# A minibinder against an MBOAT family protein

The starting design is a 64-residue minibinder that rests two helices against an MBOAT family protein from Chloroflexota. All structures and effects on binding described here are computed, and none has been tested experimentally.

Target: MARRLGLGLFKKFILADSLALMALNAQNSSQVQSSGWAWVLLYAYTLQIFLDFSGYTDIAIGMARMVGIRLPENFDRPYLRPNLTQFWNNWHMTLTQWFRAYLFNPLTRALRTRKFPIWSVIFITQFLTMGLIGAWHGLTANFVLWGLWHGLGLFIHNRWLNATRARVTDWATTPLRQKALNALGIFLTFHYAALGWVWFVLPTPALAVQFFARLFGI

Starting design: SSPMQRDYARMMRQAHAAHRRELARIARTGLGLSPRGRRRYIRLKRRLFRIKVRIVRAIVAAIA

The two are predicted to dock like this:
Amino acid sequence: MARRLGLGLFKKFILADSLALMALNAQNSSQVQSSGWAWVLLYAYTLQIFLDFSGYTDIAIGMARMVGIRLPENFDRPYLRPNLTQFWNNWHMTLTQWFRAYLFNPLTRALRTRKFPIWSVIFITQFLTMGLIGAWHGLTANFVLWGLWHGLGLFIHNRWLNATRARVTDWATTPLRQKALNALGIFLTFHYAALGWVWFVLPTPALAVQFFARLFGI
Amino acid sequence: SSPMQRDYARMMRQAHAAHRRELARIARTGLGLSPRGRRRYIRLKRRLFRIKVRIVRAIVAAIA
């Protein structure tokens, strides 16, 4: 219990605060001159937001245990997951479980009952659920765009999996091939989530688009 | 120097300037602390800032 509290304090006040010095924000997004530094700013923010939030959660869990209360886990290594669906299963789990239970699942059932094609059910449920998760953070274009960015990623992953599952199963027969696919998935998932943070951290779509242009040398 | 080196240098100058302004504000306003408590708080802020700079320098050195 004291270890969980200490871990949370270290993650939040040492690691996340250190990354905040170099993390992307509204002020530095327009100052950056090089694509390389733009990626540094983005990676720093990507790690900072996780360490800050999961550190806060660790503090809350540790403190609750001191008074005999067991709080649920909120993160389980989300950046080490090989696809975006698994990322969201392990990111802010208390929030995402609520949206899954009370929005995603009932909407899926309702659309399936009405004979909608499976691909369209997934399209509607992913984009609506993620759009509302985005809007939950605040009614700004950027929070909604962040949500829709993840809705798109989840939909793409679903369609890719549907198209390729048999071929991947046939190919991934050895531990080495399985590890290679897992590593590629982690890399792609991490960067997809990282690029999404551009929408989340910046206050307007114009600043986000400008920063995307800087990242890719445009 | 490269554009990336210029970006890093600008960030570090801005960080040091902001830190100095924060320390000056604490010294000026006192935050309702005794003179002894104020000095301890300033010392803590200096120590934490040095740690942050060391971490950032280590990260940038690993990239180079």
């Amino acid at each position: 219990m004291a270890r969980r509290l200490g871990l949370g304090l270290f993650k939040k006040f040492i690691l996340a605060d250190s990354l905040a010095l170099m993390a992307l924000n509204a002020q530095n997004s327009s100052q950056v001159q090089s694509s390389g530094w733009a990626w540094v700013l983005l990676y720093a923010y990507t790690l900072q937001i996780f360490l800050d939030f999961s550190g806060y959660t660790d503090i809350a869990i540790g403190m609750a245990r001191m008074v005999g209360i067991r709080l649920p886990e909120n993160f389980d290594r989300p950046y080490l997951r090989p696809n975006l669906t698994q990322f969201w299963n392990n990111w802010h789990m208390t929030l995402t479980q609520w949206f899954r239970a009370y929005l995603f699942n009932p909407l899926t059932r309702a659309l399936r009952t009405r004979k909608f094609p499976i691909w369209s059910v997934i399209f509607i449920t992913q984009f609506l659920t993620m759009g509302l998760i985005g809007a939950w953070h605040g009614l700004t274009a950027n929070f909604v765009l962040w949500g829709l960015w993840h809705g798109l990623g989840l939909f793409i992953h679903n369609r890719w999996l549907n198209a390729t599952r048999a071929r991947v199963t046939d190919w991934a027969t050895t531990p080495l091939r399985q590890k290679a696919l897992n590593a590629l998935g982690i890399f792609l998932t991490f960067h997809y989530a990282a690029l999404g943070w551009v929408w989340f951290v910046l206050p307007t779509p114009a600043l986000a688009v400008q920063f995307f242009a800087r990242l890719f040398g445009i | 120097s490269s554009p990336m080196q210029r970006d890093y240098a600008r960030m570090m100058r801005q960080a040091h300037a902001a830190h100095r302004r924060e320390l000056a504000r604490i010294a000026r306003t006192g935050l309702g602390l005794s003179p002894r408590g104020r000095r301890r708080y300033i010392r803590l802020k200096r120590r934490l800032f040095r740690i942050k700079v060391r971490i950032v320098r280590a990260i940038v050195a690993a990239i180079a």

On binder helix 1, Met4, Asp7, Tyr8 and Met11 gather around target Trp37. Asp7 and Arg10 hydrogen-bond to the target loop region from Gln31 to Ser34, and Ala15 touches target Leu21. Helix 2 lays Lys52, Ile55, Val56 and Ile59 along the target helix from Asp17 to Met22, while Val60 reaches target Trp37.

## The loop and the Trp37 patch

D7Y+V56L underperforms the starting design by a wide margin in silico, with no reliable pose. Tyrosine replaces the carboxylate that hydrogen-bonds to target Ser34 and the backbone of Gln33 and Ser34, while leucine adds bulk against target Leu21 and Met22. Either could be responsible.

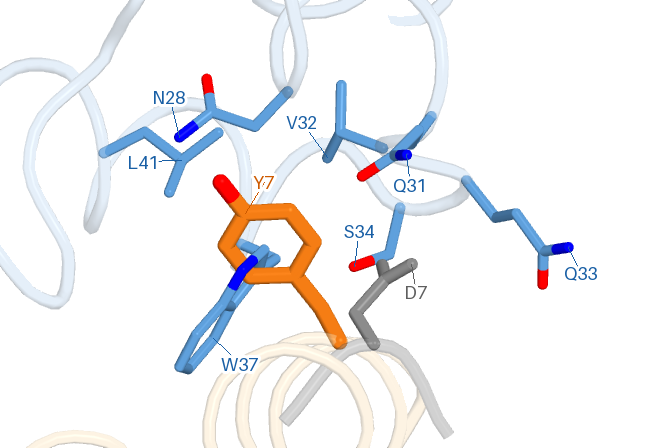
D7Y on the earlier pose near target Gln33, Ser34 and Trp37, with the old side chain gray, the new one orange and target residues blue. In every panel, a dashed line is a polar contact in that particular model; some don't hold up in repeat predictions, and the text doesn't count them.

With D7W+V60L, predicted affinity falls steeply, and the binder cannot be placed with confidence. Both original residues touch target Trp37. Larger replacements may crowd it, and an indole cannot accept hydrogen bonds as Asp7 does.

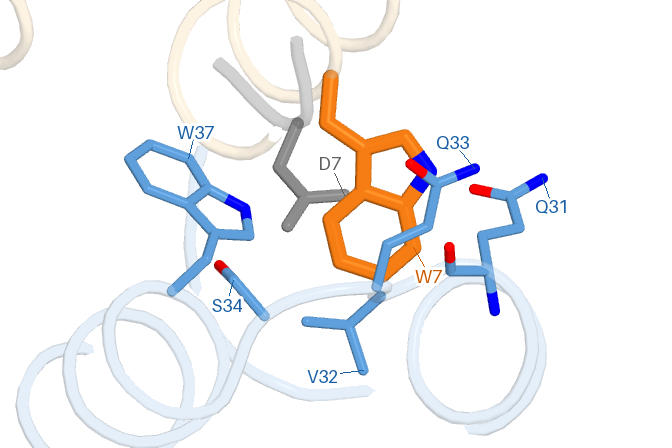
D7W overlaid on the earlier pose, beside target Gln33, Ser34 and Trp37.

## Around target Leu21

A9E+A15Q+R21A comes out far ahead in the prediction and becomes the running best. Gln15 keeps alanine's contact with target Leu21 and adds a hydrogen bond to its backbone, and binder Phe49 now meets Leu21 too. Binder positions 9 and 21 make no lasting target contact before or after. The glutamine amide is thus the likeliest contributor, though it is not tested alone.

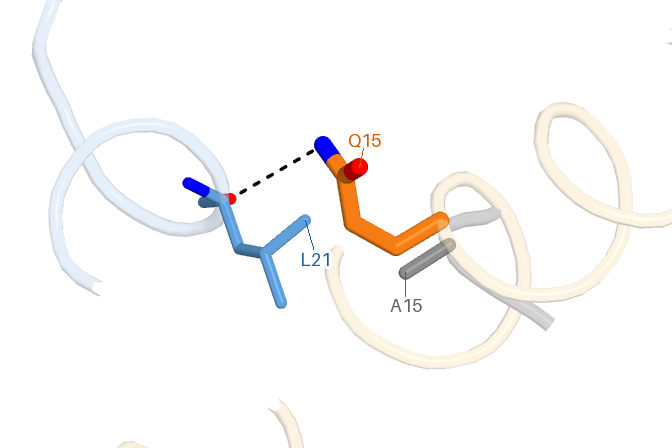
A15Q next to target Leu21.

## Helix 1 along the loop

D7V+Y8M+Q14L falls far behind the running best in the prediction, and its placement is uncertain. Nonpolar side chains replace Asp7 and Gln14, the latter a hydrogen-bond partner of target Gln31. Tyr8's ring also leaves target Trp37. The loop may be left short of polar partners.

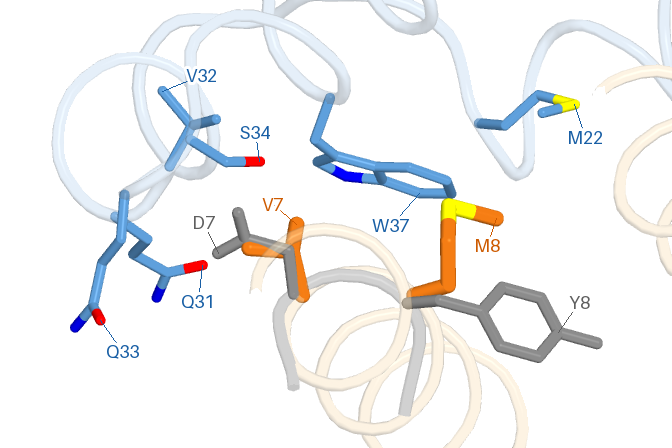
D7V and Y8M on the earlier pose, near target Gln33, Ser34 and Trp37.

Predicted affinity drops sharply for D7R+R10Q, which yields no dependable pose. Arginine reverses the charge at position 7 and donates hydrogen bonds where aspartate accepts them. The shorter Gln10 may also miss the backbone of target Gln31, which Arg10 reaches.

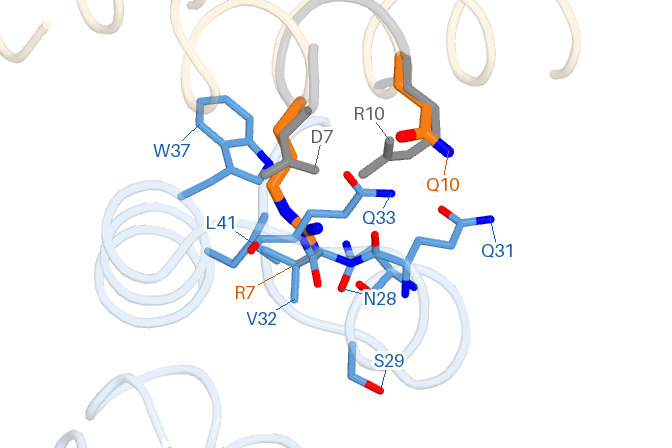
D7R and R10Q on the earlier pose, near target Gln31, Gln33 and Trp37.

## Contacts across both helices

P3Y+K52L+V56Y strongly underperforms in silico, leaving the binding mode unresolved. Pro3 only grazes target Ser34, but Lys52 forms a salt bridge with target Asp17 in the running best. Leucine offers nothing polar there, and tyrosine may be too large for Val56's place against target Leu21 and Met22.

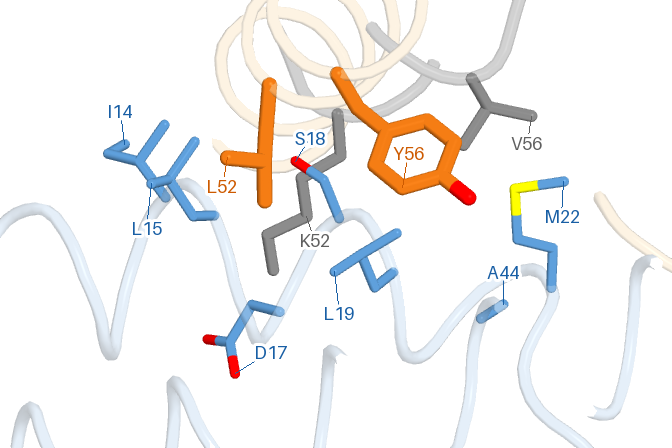
V56Y and K52L on the earlier pose, by target Asp17, Ser18 and Met22.

D7N+Y8W+I55V comes out far behind in the prediction, without a trustworthy pose. Asparagine keeps aspartate's shape but loses its charge, possibly weakening the hydrogen bonds to the loop. A bigger ring against target Trp37 and a shorter side chain at target Ser18 could also contribute.

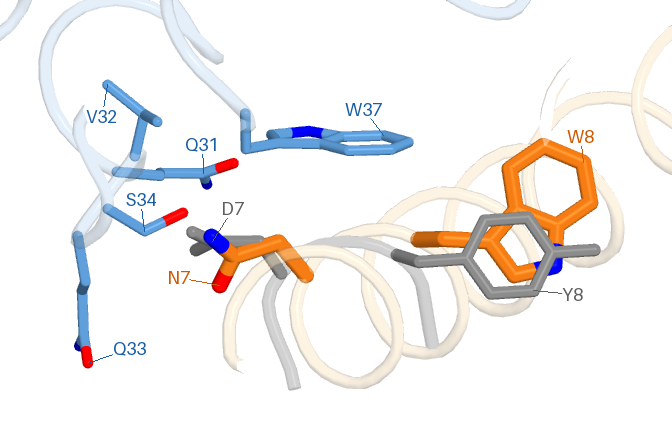
D7N and Y8W on the earlier pose, beside target Ser34 and Trp37.

For M11L+Q15W, predicted affinity falls a long way. Leu11 keeps target Trp37 but trades Met22 for Leu41. Trp15 still hydrogen-bonds to the backbone of target Leu21, yet lies against Met22 and Trp37. The binder shifts: helix 1 gains contacts with target Gln31, Gln33 and Trp37, while Lys52 and Val56 lose target Leu21 and Ile55 loses target Ser18. The bulky indole may be prying helix 2 away.

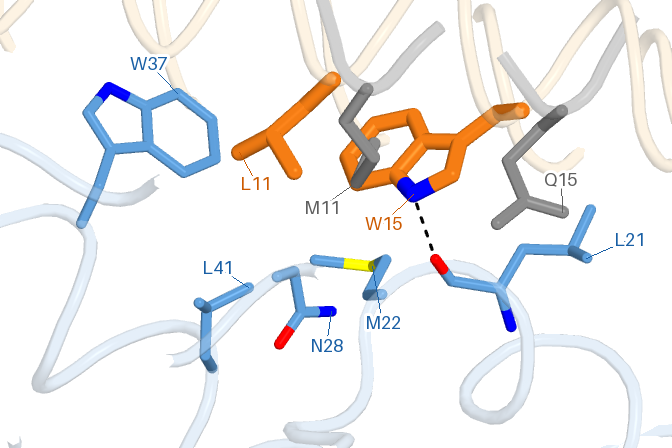
Q15W and M11L among target Leu21, Met22, Trp37 and Leu41.

I51L+I55M+V60P underperforms heavily in silico, and no convincing pose emerges. Ile51 has no stable target contact to lose, while methionine puts a more flexible chain where Ile55 meets target Ser18. Proline lacks a backbone NH and may distort helix 2 where Val60 meets target Trp37.

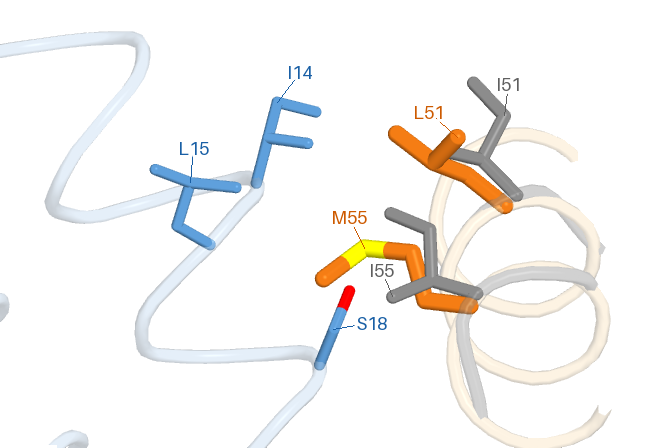
I55M and I51L on the earlier pose, near target Ile14, Leu15 and Ser18.

The prediction puts R10E+I59V+V60Y far behind, with an uncertain pose. Glutamate cannot donate Arg10's hydrogen bond to the backbone of target Gln31. Valine shortens the reach toward target Met22, and tyrosine may crowd target Trp37.

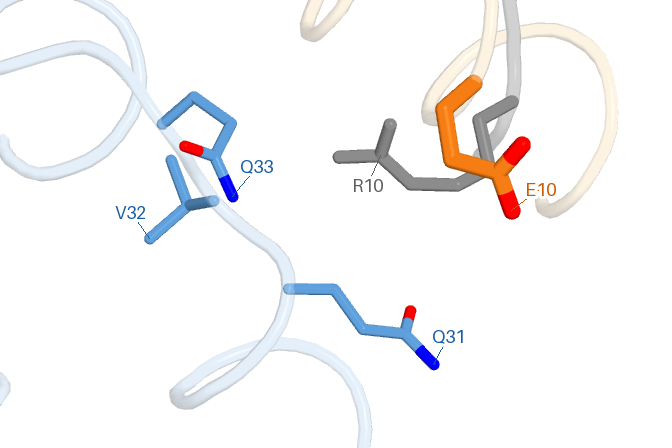
R10E beside target Gln31, Val32 and Gln33.

## The Trp37 patch and its neighbors

M11F+F49Y+V60I underperforms the running best in silico. Tyr49 and Ile60 retain their predecessors' contacts with target Leu21 and Trp37, respectively. Phe11 stays on target Trp37 but exchanges Met22 for Asn28 and Leu41. Meanwhile, Asp7 loses target Val32, Arg10 stops resting against target Gln31, and Gln14 loses its hydrogen bond there. The rigid ring may be nudging helix 1 off the loop.

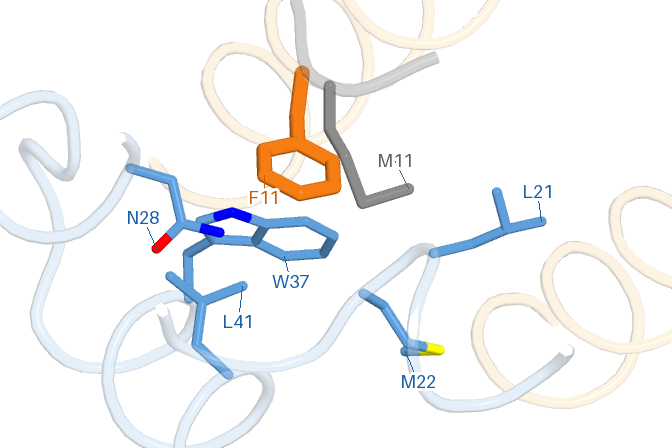
M11F among target Met22, Asn28, Trp37 and Leu41.

Predicted affinity is much lower with M4L+D7F+Y8W, and the model settles on no clear pose. All three positions border target Trp37, and Met4 also touches target Gly36. The mutations add aromatic bulk while removing Asp7's hydrogen-bonding group, so greater hydrophobicity alone does not appear to suit this patch.

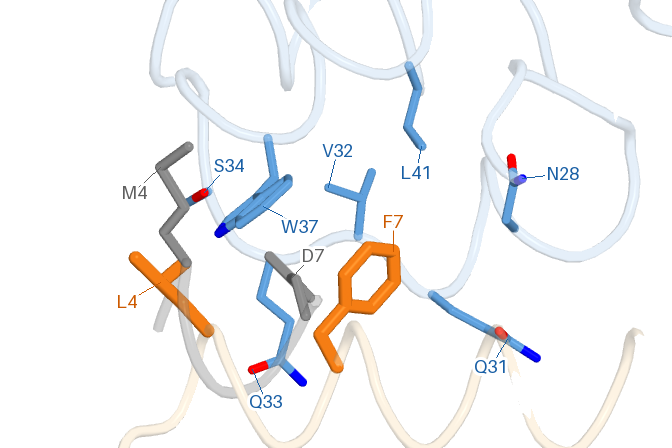
D7F and M4L near target Gln33, Ser34 and Trp37.

## Around target Asp17

A18K+K52H outperforms the running best in silico and takes its place. Binder position 18 has no persistent target contact in either form. His52 gives up the salt bridge but stays against target Asp17, Ser18 and Leu21, and adds a hydrogen bond to the backbone of target Phe13. Binder Ile51 now touches target Ile14. A compact polar ring may seat helix 2 better, although neither mutation is tried separately.

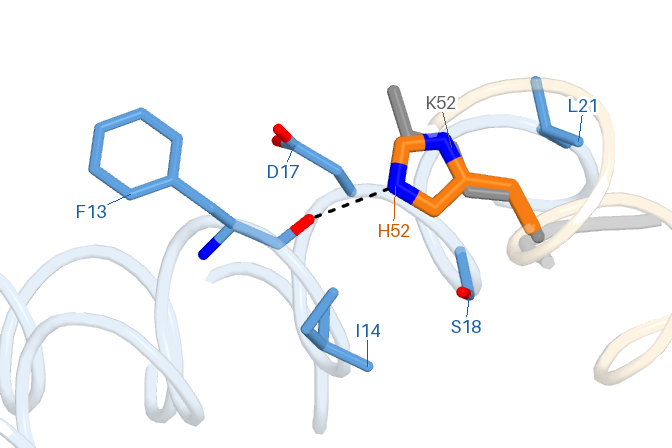
K52H with target Phe13, Ile14, Asp17, Ser18 and Leu21.

## The loop and the hydrophobic contacts

With M4L+D7S+R10K, predicted affinity falls far below the new running best, and the pose is unreliable. These substitutions look mild, but serine is shorter than aspartate and uncharged, lysine lacks the guanidinium group Arg10 offers target Gln31, and leucine is less flexible against target Gly36 and Trp37.

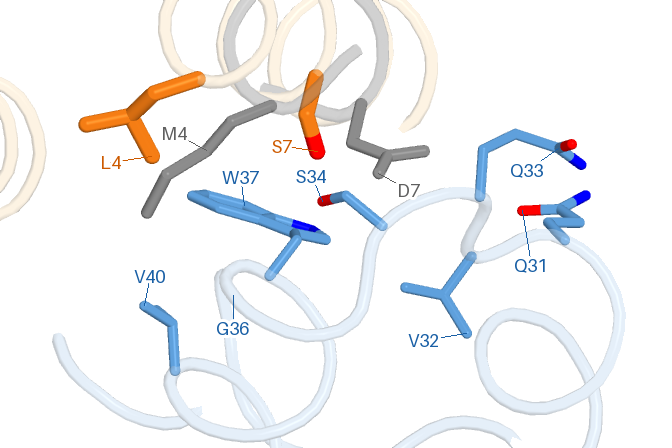
D7S and M4L on the earlier pose, by target Ser34, Gly36 and Trp37.

Y8I+F49V+V56P comes out far behind in the prediction and cannot be confidently positioned. It removes aromatic rings from against target Trp37 and Leu21. Proline may also kink helix 2 where Val56 meets target Leu21 and Met22.

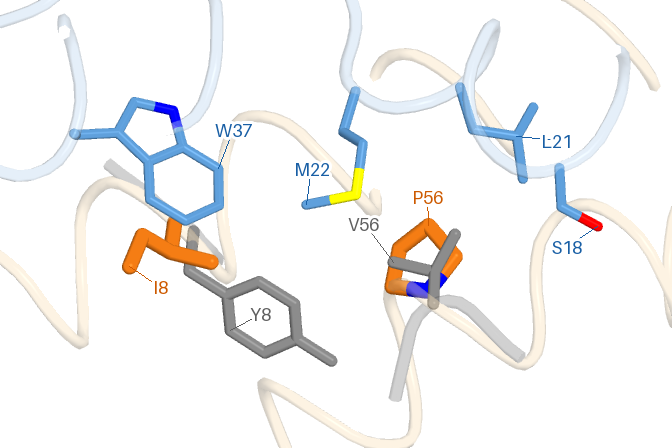
V56P and Y8I on the earlier pose, near target Leu21, Met22 and Trp37.

## The resulting interface

The best design overall carries A9E+A15Q+A18K+R21A+K52H. Its interface is modeled with confidence, and it far outperforms the starting design in silico.

Final design: SSPMQRDYERMMRQQHAKHRAELARIARTGLGLSPRGRRRYIRLKRRLFRIHVRIVRAIVAAIA

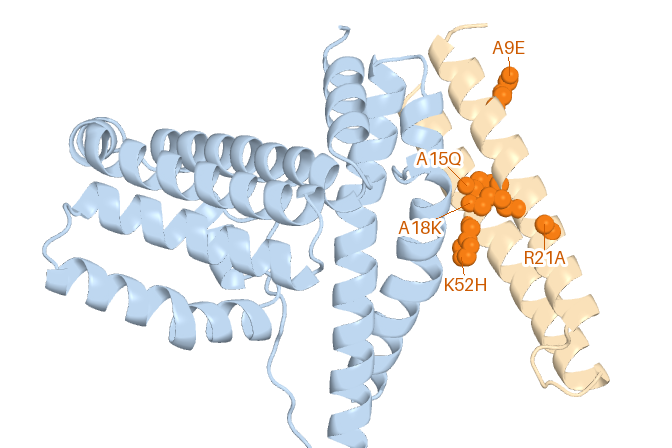
The whole final complex, with the target pale blue, the binder pale orange and side chains that differ from the start as orange spheres.

## What this target wants

The predictions favor polar side chains that reach the target's backbone: binder Asp7 at Gln33 and Ser34, Arg10 at Gln31, Gln15 at Leu21 and His52 at Phe13. Binder Gln14 adds a hydrogen bond to target Gln31. Every design replacing Asp7 or Arg10 falls far behind, though always with other mutations present. A salt bridge to target Asp17 appears dispensable when histidine takes over.

Between these anchors, the models favor closely fitted, mostly nonpolar side chains. Binder Met4, Tyr8, Met11 and Val60 surround target Trp37; Phe49, Val56 and Ile59 cover target Leu21 and Met22; and Ile51 and Ile55 meet target Ile14 and Ser18. The predictions argue against extra aromatic bulk around target Trp37 and Met22, proline in helix 2, and giving up hydrogen bonds to the loop for more hydrophobic surface.